# Substitutions in a nanobody against ribonuclease P protein

The target is the ribonuclease P protein component of Phoenicibacter congonensis.

Target sequence: MFKTIKKSDEISELFKVGKLVSFRHFSIFYVDSEESKIAFIAGKKLGNSVKRNYLKRKLRRVYIENQAWFAGKKAIIVAKYKLLAADDQDVDRDFKRVTRRSFEESGKKDSNPGN

Starting nanobody, numbered sequentially along the chain: QVQLQESGGGLVQAGGSLRLSCAASGTTGPIFRMGWYRQAPGKEREFVAAILSSGSTAYADSVKGRFTISRDNAKNTVYLQMNSLKPEDTAVYYCAVLILLNPYGDLKQYWGQGTQVTVSS

Predicted starting complex, target first:
Amino acid sequence: MFKTIKKSDEISELFKVGKLVSFRHFSIFYVDSEESKIAFIAGKKLGNSVKRNYLKRKLRRVYIENQAWFAGKKAIIVAKYKLLAADDQDVDRDFKRVTRRSFEESGKKDSNPGN
Amino acid sequence: QVQLQESGGGLVQAGGSLRLSCAASGTTGPIFRMGWYRQAPGKEREFVAAILSSGSTAYADSVKGRFTISRDNAKNTVYLQMNSLKPEDTAVYYCAVLILLNPYGDLKQYWGQGTQVTVSS
């Protein structure tokens, strides 16, 4: 259904040049892109492979449920520890809270020097 | 409390060089990314260069080959060596650092106040 970022160089580039949006349960690094692509990252310090796969499934759900925001972006979503015990309702509420400003500003120039 | 101290801006003739510095203090964790952004009057802030804690670097196409980013991890300081400066490089240059607040993925970006670079023809 969606395209994933597979190359490690592409992920590294996003960490270097990507804009950061911080959520309570994860962070997103992204750039504008004609082709939408996504990677889901759960660091080894968050737990064993079972926990990390669980976290990646939760991140995938967030991506699928919010494709409008991710459209036209090449992004990586990086799990935070708090995602392990988070209810989907709280995650979705926080996603909408944080992205409301980003949605309202899409298609507009960023004139704020404190970006 | 994280503080960023920028220096090195100023007025220079086209073709000249400047070296920007930005020292981070009061950090509560490792600095994952240090970078430089710039904003010319009437334009959007744009990416210039970044360096990760690994040493990996990236540059905007407009500055590749002319600008070099480096960091001194012992001093928590990032540098931008700007050579072959052009009038188009005139902008306020902002330092930005991305700090890992804990080992579990919490990241926060901090911005400097900016330093003016003016390149005259």

All structures and outcomes here are computed predictions, untested by experiment.

1. The first mutant combines L52I in CDR2 with Y104D and L107F in CDR3, and predicted binding is improved. Binder residue 52 keeps target K16 but loses F15, while residue 104 stays against target L46 and Y81. The larger ring at 107 adds target L20 to its F29 contact. No substitution can be credited alone, and all three enter the parent, the best design so far.

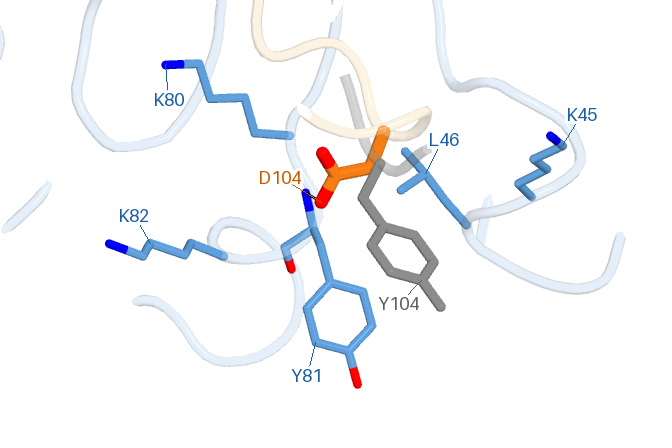
Y104D near target L46 and Y81, with the old side chain gray, the new one orange and target residues blue. In every panel, a dashed line is a polar contact in that particular model; the text counts only contacts that most of the models share.

2. T57I in CDR2 with G105M in CDR3 gives a predicted gain, and both are kept. Residue 57 retains its backbone hydrogen bond to target K16. Methionine trades glycine's backbone hydrogen bond to target S27 for packing against L46. That hydrophobic contact may help, though neither substitution is tried alone.

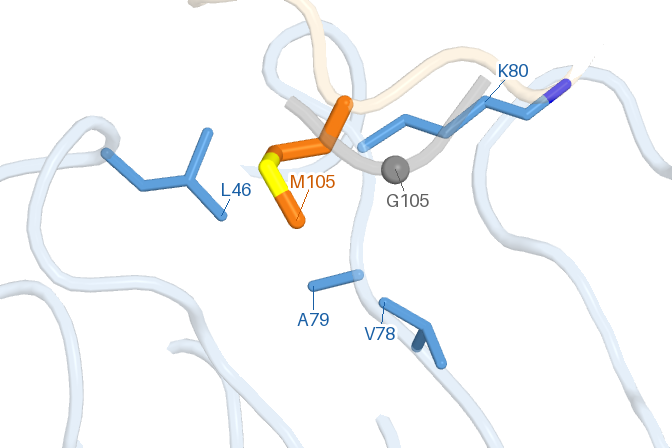
G105M with target L46, V78, A79 and K80.

3. Reverting one position, F107L, greatly reduces predicted binding. In the parent, phenylalanine lies against target F29 and V78, whereas leucine reaches only F29. Binder N102 and M105 also lose their contacts, suggesting that the ring both covers a hydrophobic patch and positions CDR3.

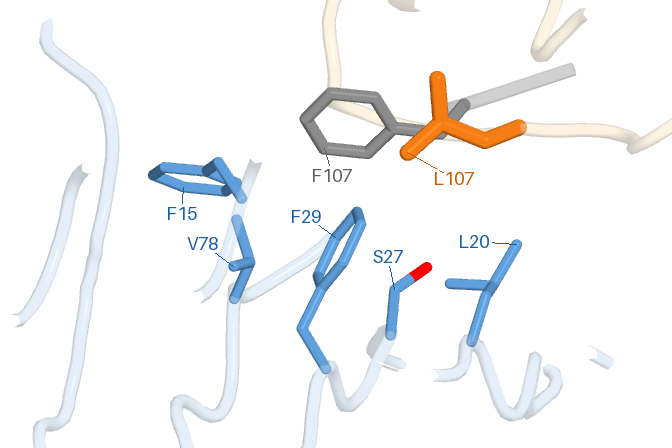
F107L with target L20, F29 and V78.

4. S56I in CDR2 is strongly disfavored by the calculation. Serine sits against target K16 and hydrogen-bonds to it. Isoleucine is bulkier and has no hydroxyl, which may explain the loss, but the mutant cannot be placed reliably on the target.

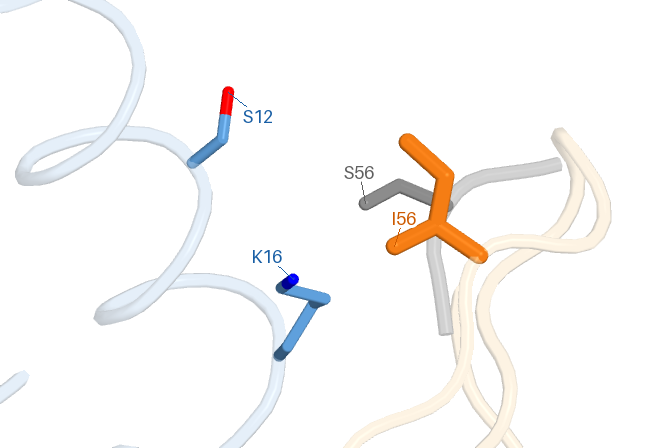
S56I with target S12 and K16.

5. Pairing R33K in CDR1 with I52V brings a large predicted loss and no dependable complex. The parent's arginine hydrogen-bonds to the backbone of target F15, K16 and G18, a network that lysine's single amino group probably cannot reproduce. Valine also shortens a side chain resting on target K16, so either could be responsible.

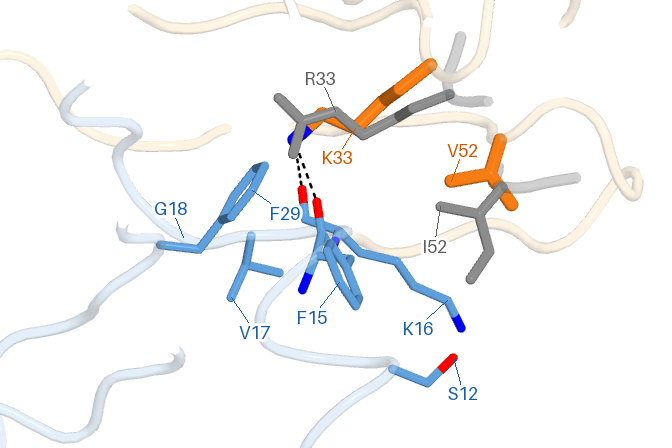
R33K and I52V with target F15, K16 and G18.

6. Together, I52W, A58Q and M105V are predicted to impair binding severely. Binder I52 and A58, both in CDR2, touch target K16, and M105 touches target L46. Larger residues may crowd the lysine and valine may fall short of the leucine, but the modelled complex is too uncertain to tell.

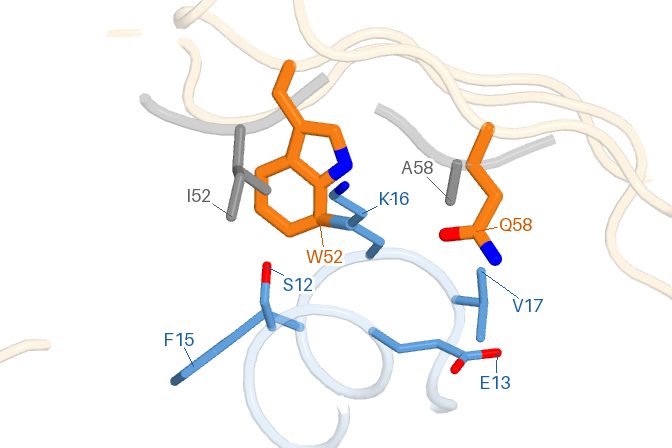
I52W and A58Q with target F15, K16 and V17.

7. R33K and I52V return with P103R in CDR3, and predicted binding is sharply reduced. The proline only grazes target L46 and Y81. With no trustworthy placement, the simplest reading is that arginine there fails to rescue the other two substitutions.

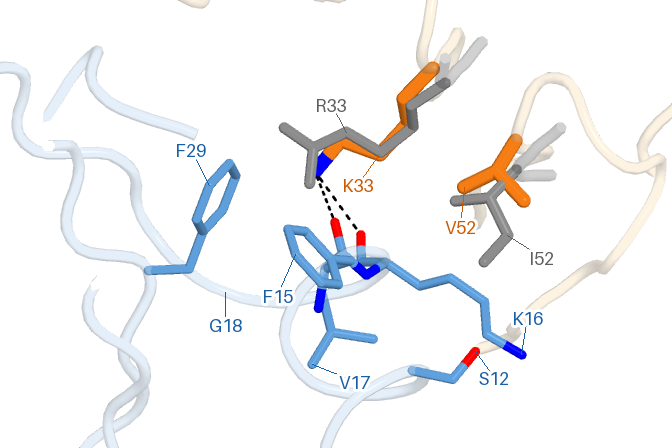
R33K and I52V beside target F15 through G18.

8. With N102Y in CDR3, predicted binding is essentially unchanged. Tyrosine rests against target K45 as asparagine does, so the ring appears to add little. The parent keeps N102.

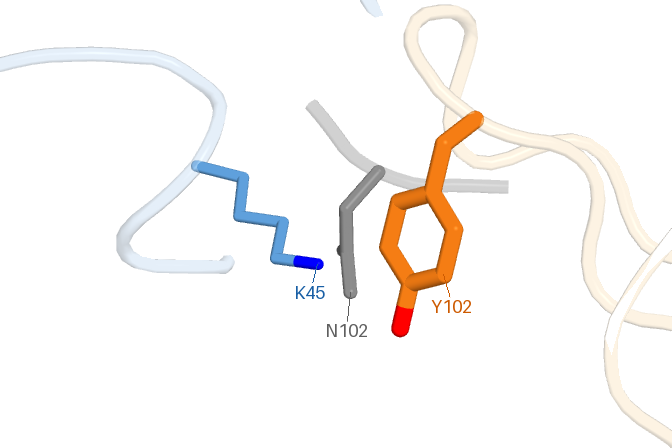
N102Y with target K45.

9. F107E produces a large predicted loss. Glutamate touches target L20, hydrogen-bonds to S22 and S27 and forms a salt bridge with K80, but gives up F29 and V78. Binder N102, M105 and D106 lose packing too. New polar bonds, which must compete with water, apparently cannot replace the ring's hydrophobic contacts.

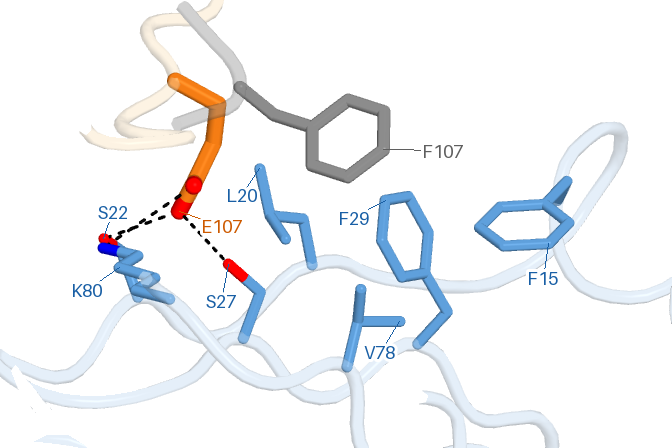
F107E with target S22, S27, F29, V78 and K80.

10. The calculation disfavors P103D. Neither residue makes much contact, but binder N102 and M105 leave target K45 and L46, and binder D104 loses its backbone-to-backbone hydrogen bond with target Y81. Proline's rigid ring may therefore matter by shaping the loop.

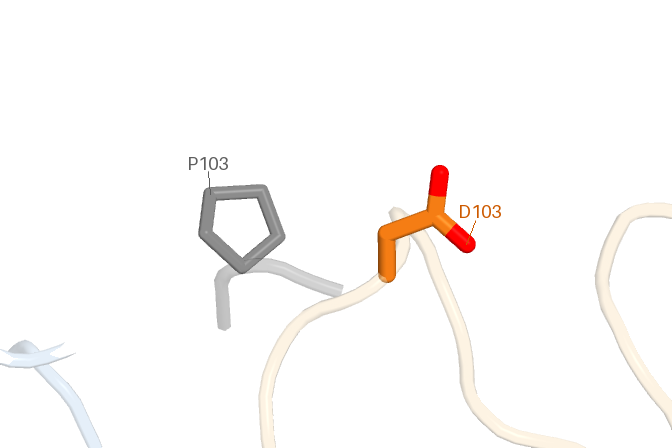
P103D, with the old binder laid onto the new pose and no target residue close enough to draw.

11. Combining F32Y in CDR1 with S56R greatly reduces predicted binding and leaves the binding geometry unresolved. Tyrosine adds a hydroxyl to a ring that meets target F15. Arginine puts bulk and positive charge where serine bonds to the positive target K16, a plausible cause that this pair does not isolate.

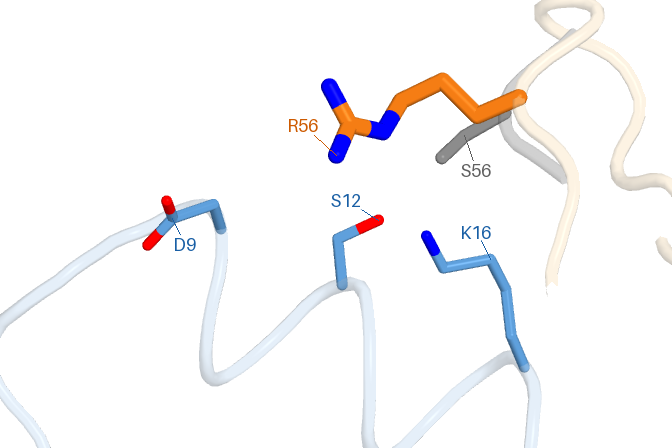
S56R laid onto the parent's pose, with target D9, S12 and K16.

12. The mutant carrying S56H, A58W and D104N is heavily disfavored, with no reliable predicted arrangement. Two small neighbors of target K16 become rings. Since binder D104 bonds to target Y81 through its backbone, which asparagine shares, crowding in CDR2 seems the likelier explanation.

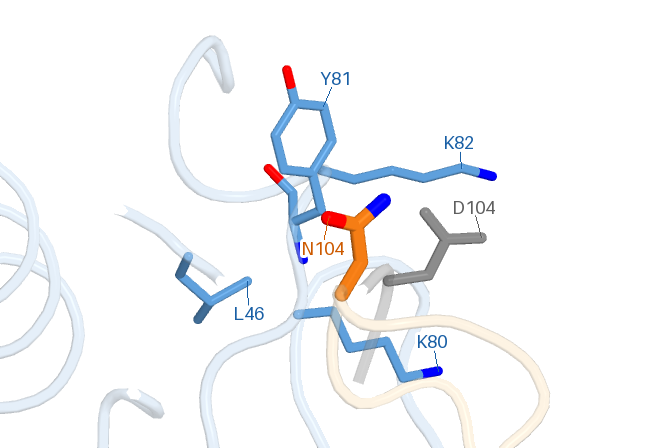
D104N laid onto the parent's pose, with target K80 and Y81.

13. L98Y and D106W, both in CDR3, cause a large predicted loss. Residue 98 shifts from target F29 to L20. Tryptophan at 106 still lies against target K80 but cannot form aspartate's salt bridge. Either change could be costly, and extra packing by binder F32, R33 and F107 does not compensate.

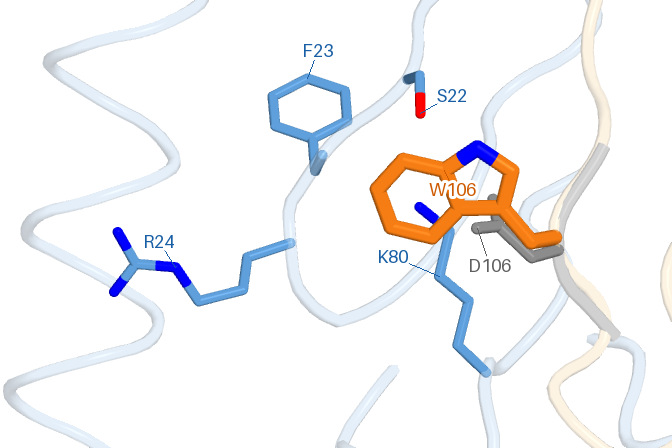
D106W with target S22, R24 and K80.

14. For S56V, predicted binding is much reduced, and no credible complex emerges. Valine is smaller than isoleucine yet also fares badly, suggesting that the site needs serine's hydrogen bond to target K16, has no room for branching, or both.

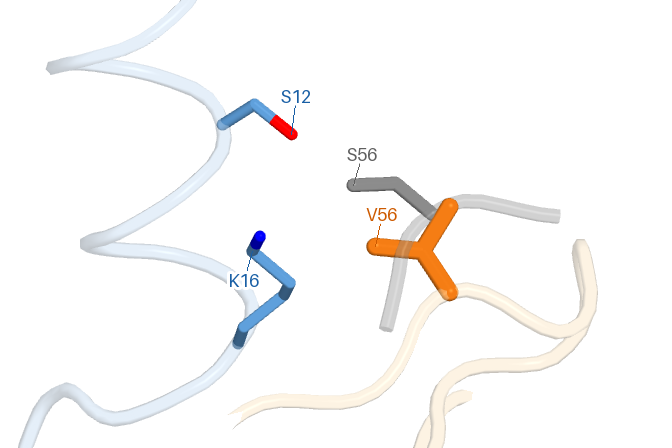
S56V with target S12 and K16.

15. Restoring three starting residues through I52L, I57T and F107L is predicted to impair binding greatly. Leucine 52 regains target F15 and threonine 57 keeps the backbone bond to target K16, but residue 107 loses target V78. F107L alone gives a large loss, so this says little about the other two.

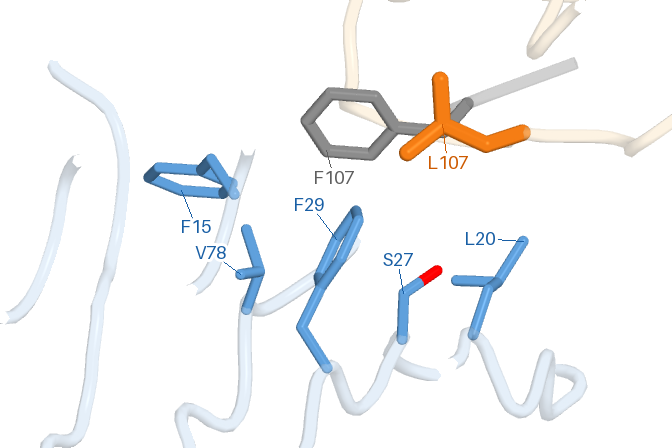
F107L with target F15, L20, F29 and V78.

16. L98I is favored by the calculation and joins the parent. Leucine contacts target F29, while isoleucine reaches both F29 and L20. Binder F32 also gains target F29, and binder F107 gains target L20. Moving the side chain's branch point seems to let the whole hydrophobic cluster fit more closely without added bulk.

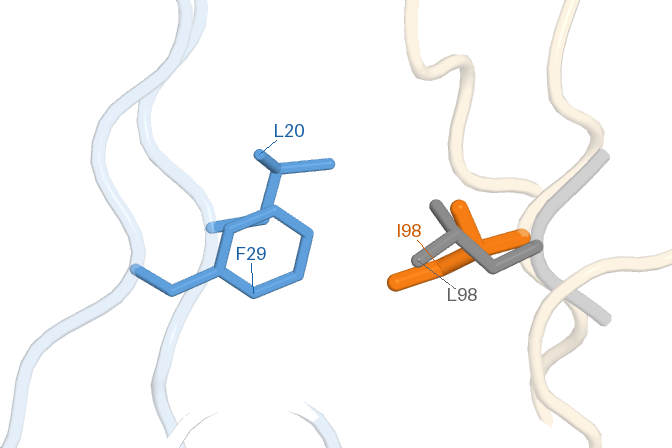
L98I with target L20 and F29.

17. A58Y with N102I yields a large predicted loss. Isoleucine maintains the contact with target K45. Tyrosine keeps target K16, adds V17 and hydrogen-bonds to E13, but binder S56 loses its hydrogen bond to target K16 and binder F32 leaves target F29. The ring may disturb more valuable contacts than it makes, although N102I could contribute.

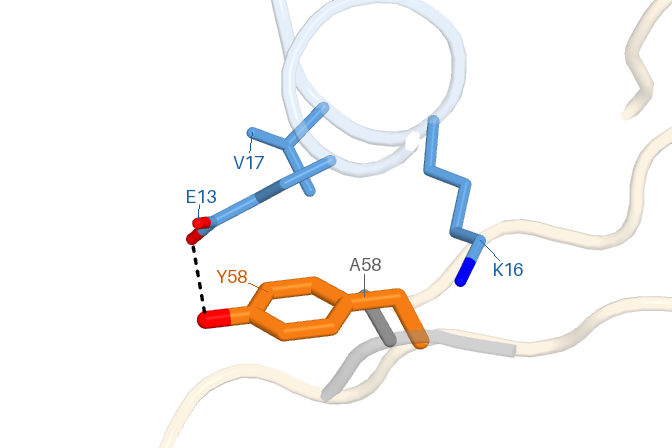
A58Y with target E13, K16 and V17.

18. R33V sharply reduces predicted binding, leaving the nanobody without a convincing placement. Valine's short, nonpolar side chain cannot make arginine's hydrogen bonds to the backbone of target F15, K16 and G18. This single substitution supports reading binder R33 as an anchor.

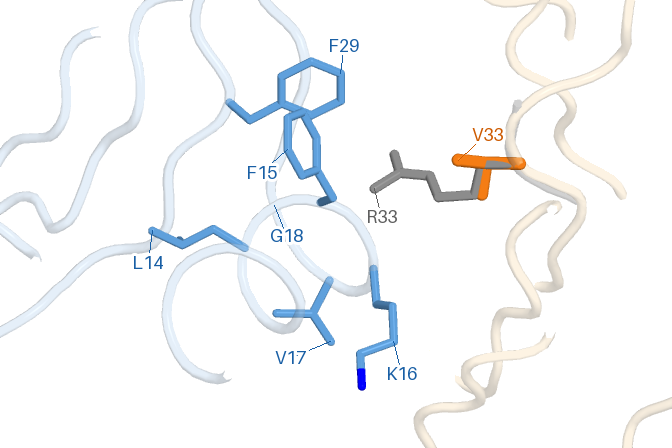
R33V laid onto the parent's pose, with target F15, K16 and G18.

19. The combination of I52Y, S56Y and D104L is strongly disfavored by the calculation. In the parent, I52 meets target F15 and K16, S56 bonds to that lysine, and D104 pairs with the backbone of target Y81. Two tyrosines may overfill the space around the lysine, but the mutant's contacts are too uncertain to confirm this.

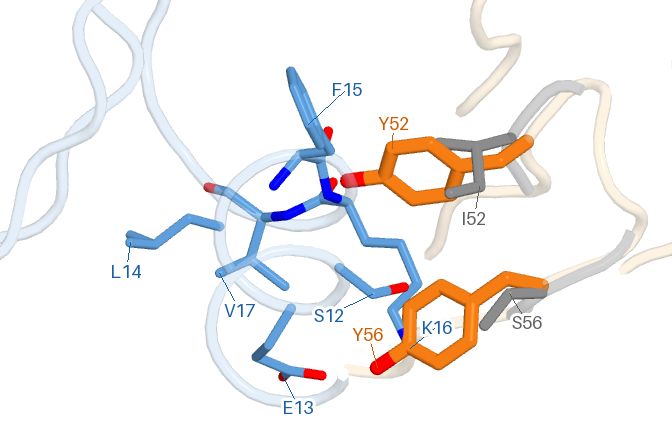
I52Y and S56Y laid onto the parent's pose, with target S12 through V17.

The best design is mutant 16, which carries L52I, T57I, L98I, Y104D, G105M and L107F. Its predicted binding is greatly improved over the start, and its interface is modelled with confidence.

Final sequence: QVQLQESGGGLVQAGGSLRLSCAASGTTGPIFRMGWYRQAPGKEREFVAAIISSGSIAYADSVKGRFTISRDNAKNTVYLQMNSLKPEDTAVYYCAVIILLNPDMDFKQYWGQGTQVTVSS

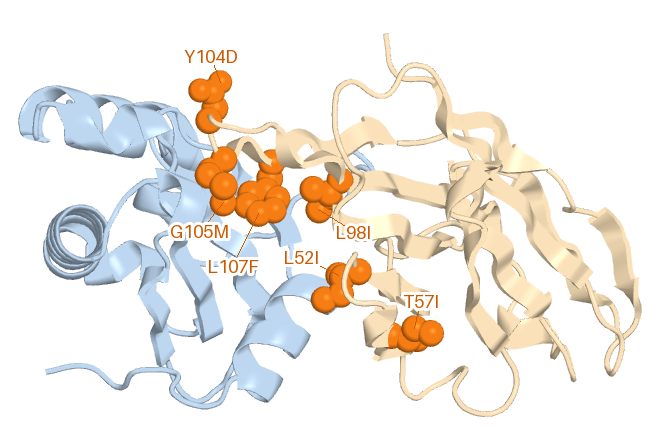
The final complex, with the target pale blue, the binder pale orange and side chains that differ from the start as orange spheres.

The predictions favor a binder that holds the target's F15 to G18 segment with arginine at 33 for backbone hydrogen bonds, serine at 56 to bond with target K16, and alanine at 58 and isoleucine at 52 alongside. Binder framework residues F47 and W111 add contacts with target V17 and P113.

The target's hydrophobic patch of F15, L20, F29 and V78 is best matched by phenylalanine at binder positions 32 and 107 and isoleucine at 98. Elsewhere in CDR3, the favored design has aspartate at 106 against target K80, methionine at 105 against target L46, a backbone bond from 104 to target Y81, and proline at 103, probably for loop shape. Position 102 accepts asparagine or tyrosine.

The calculations argue against replacing binder R33 or S56, putting leucine or a negative charge at 107 and, less certainly, crowding target K16 with large side chains or giving up the salt bridge to target K80. Added contacts bring no predicted gain here when they come at the expense of these core interactions.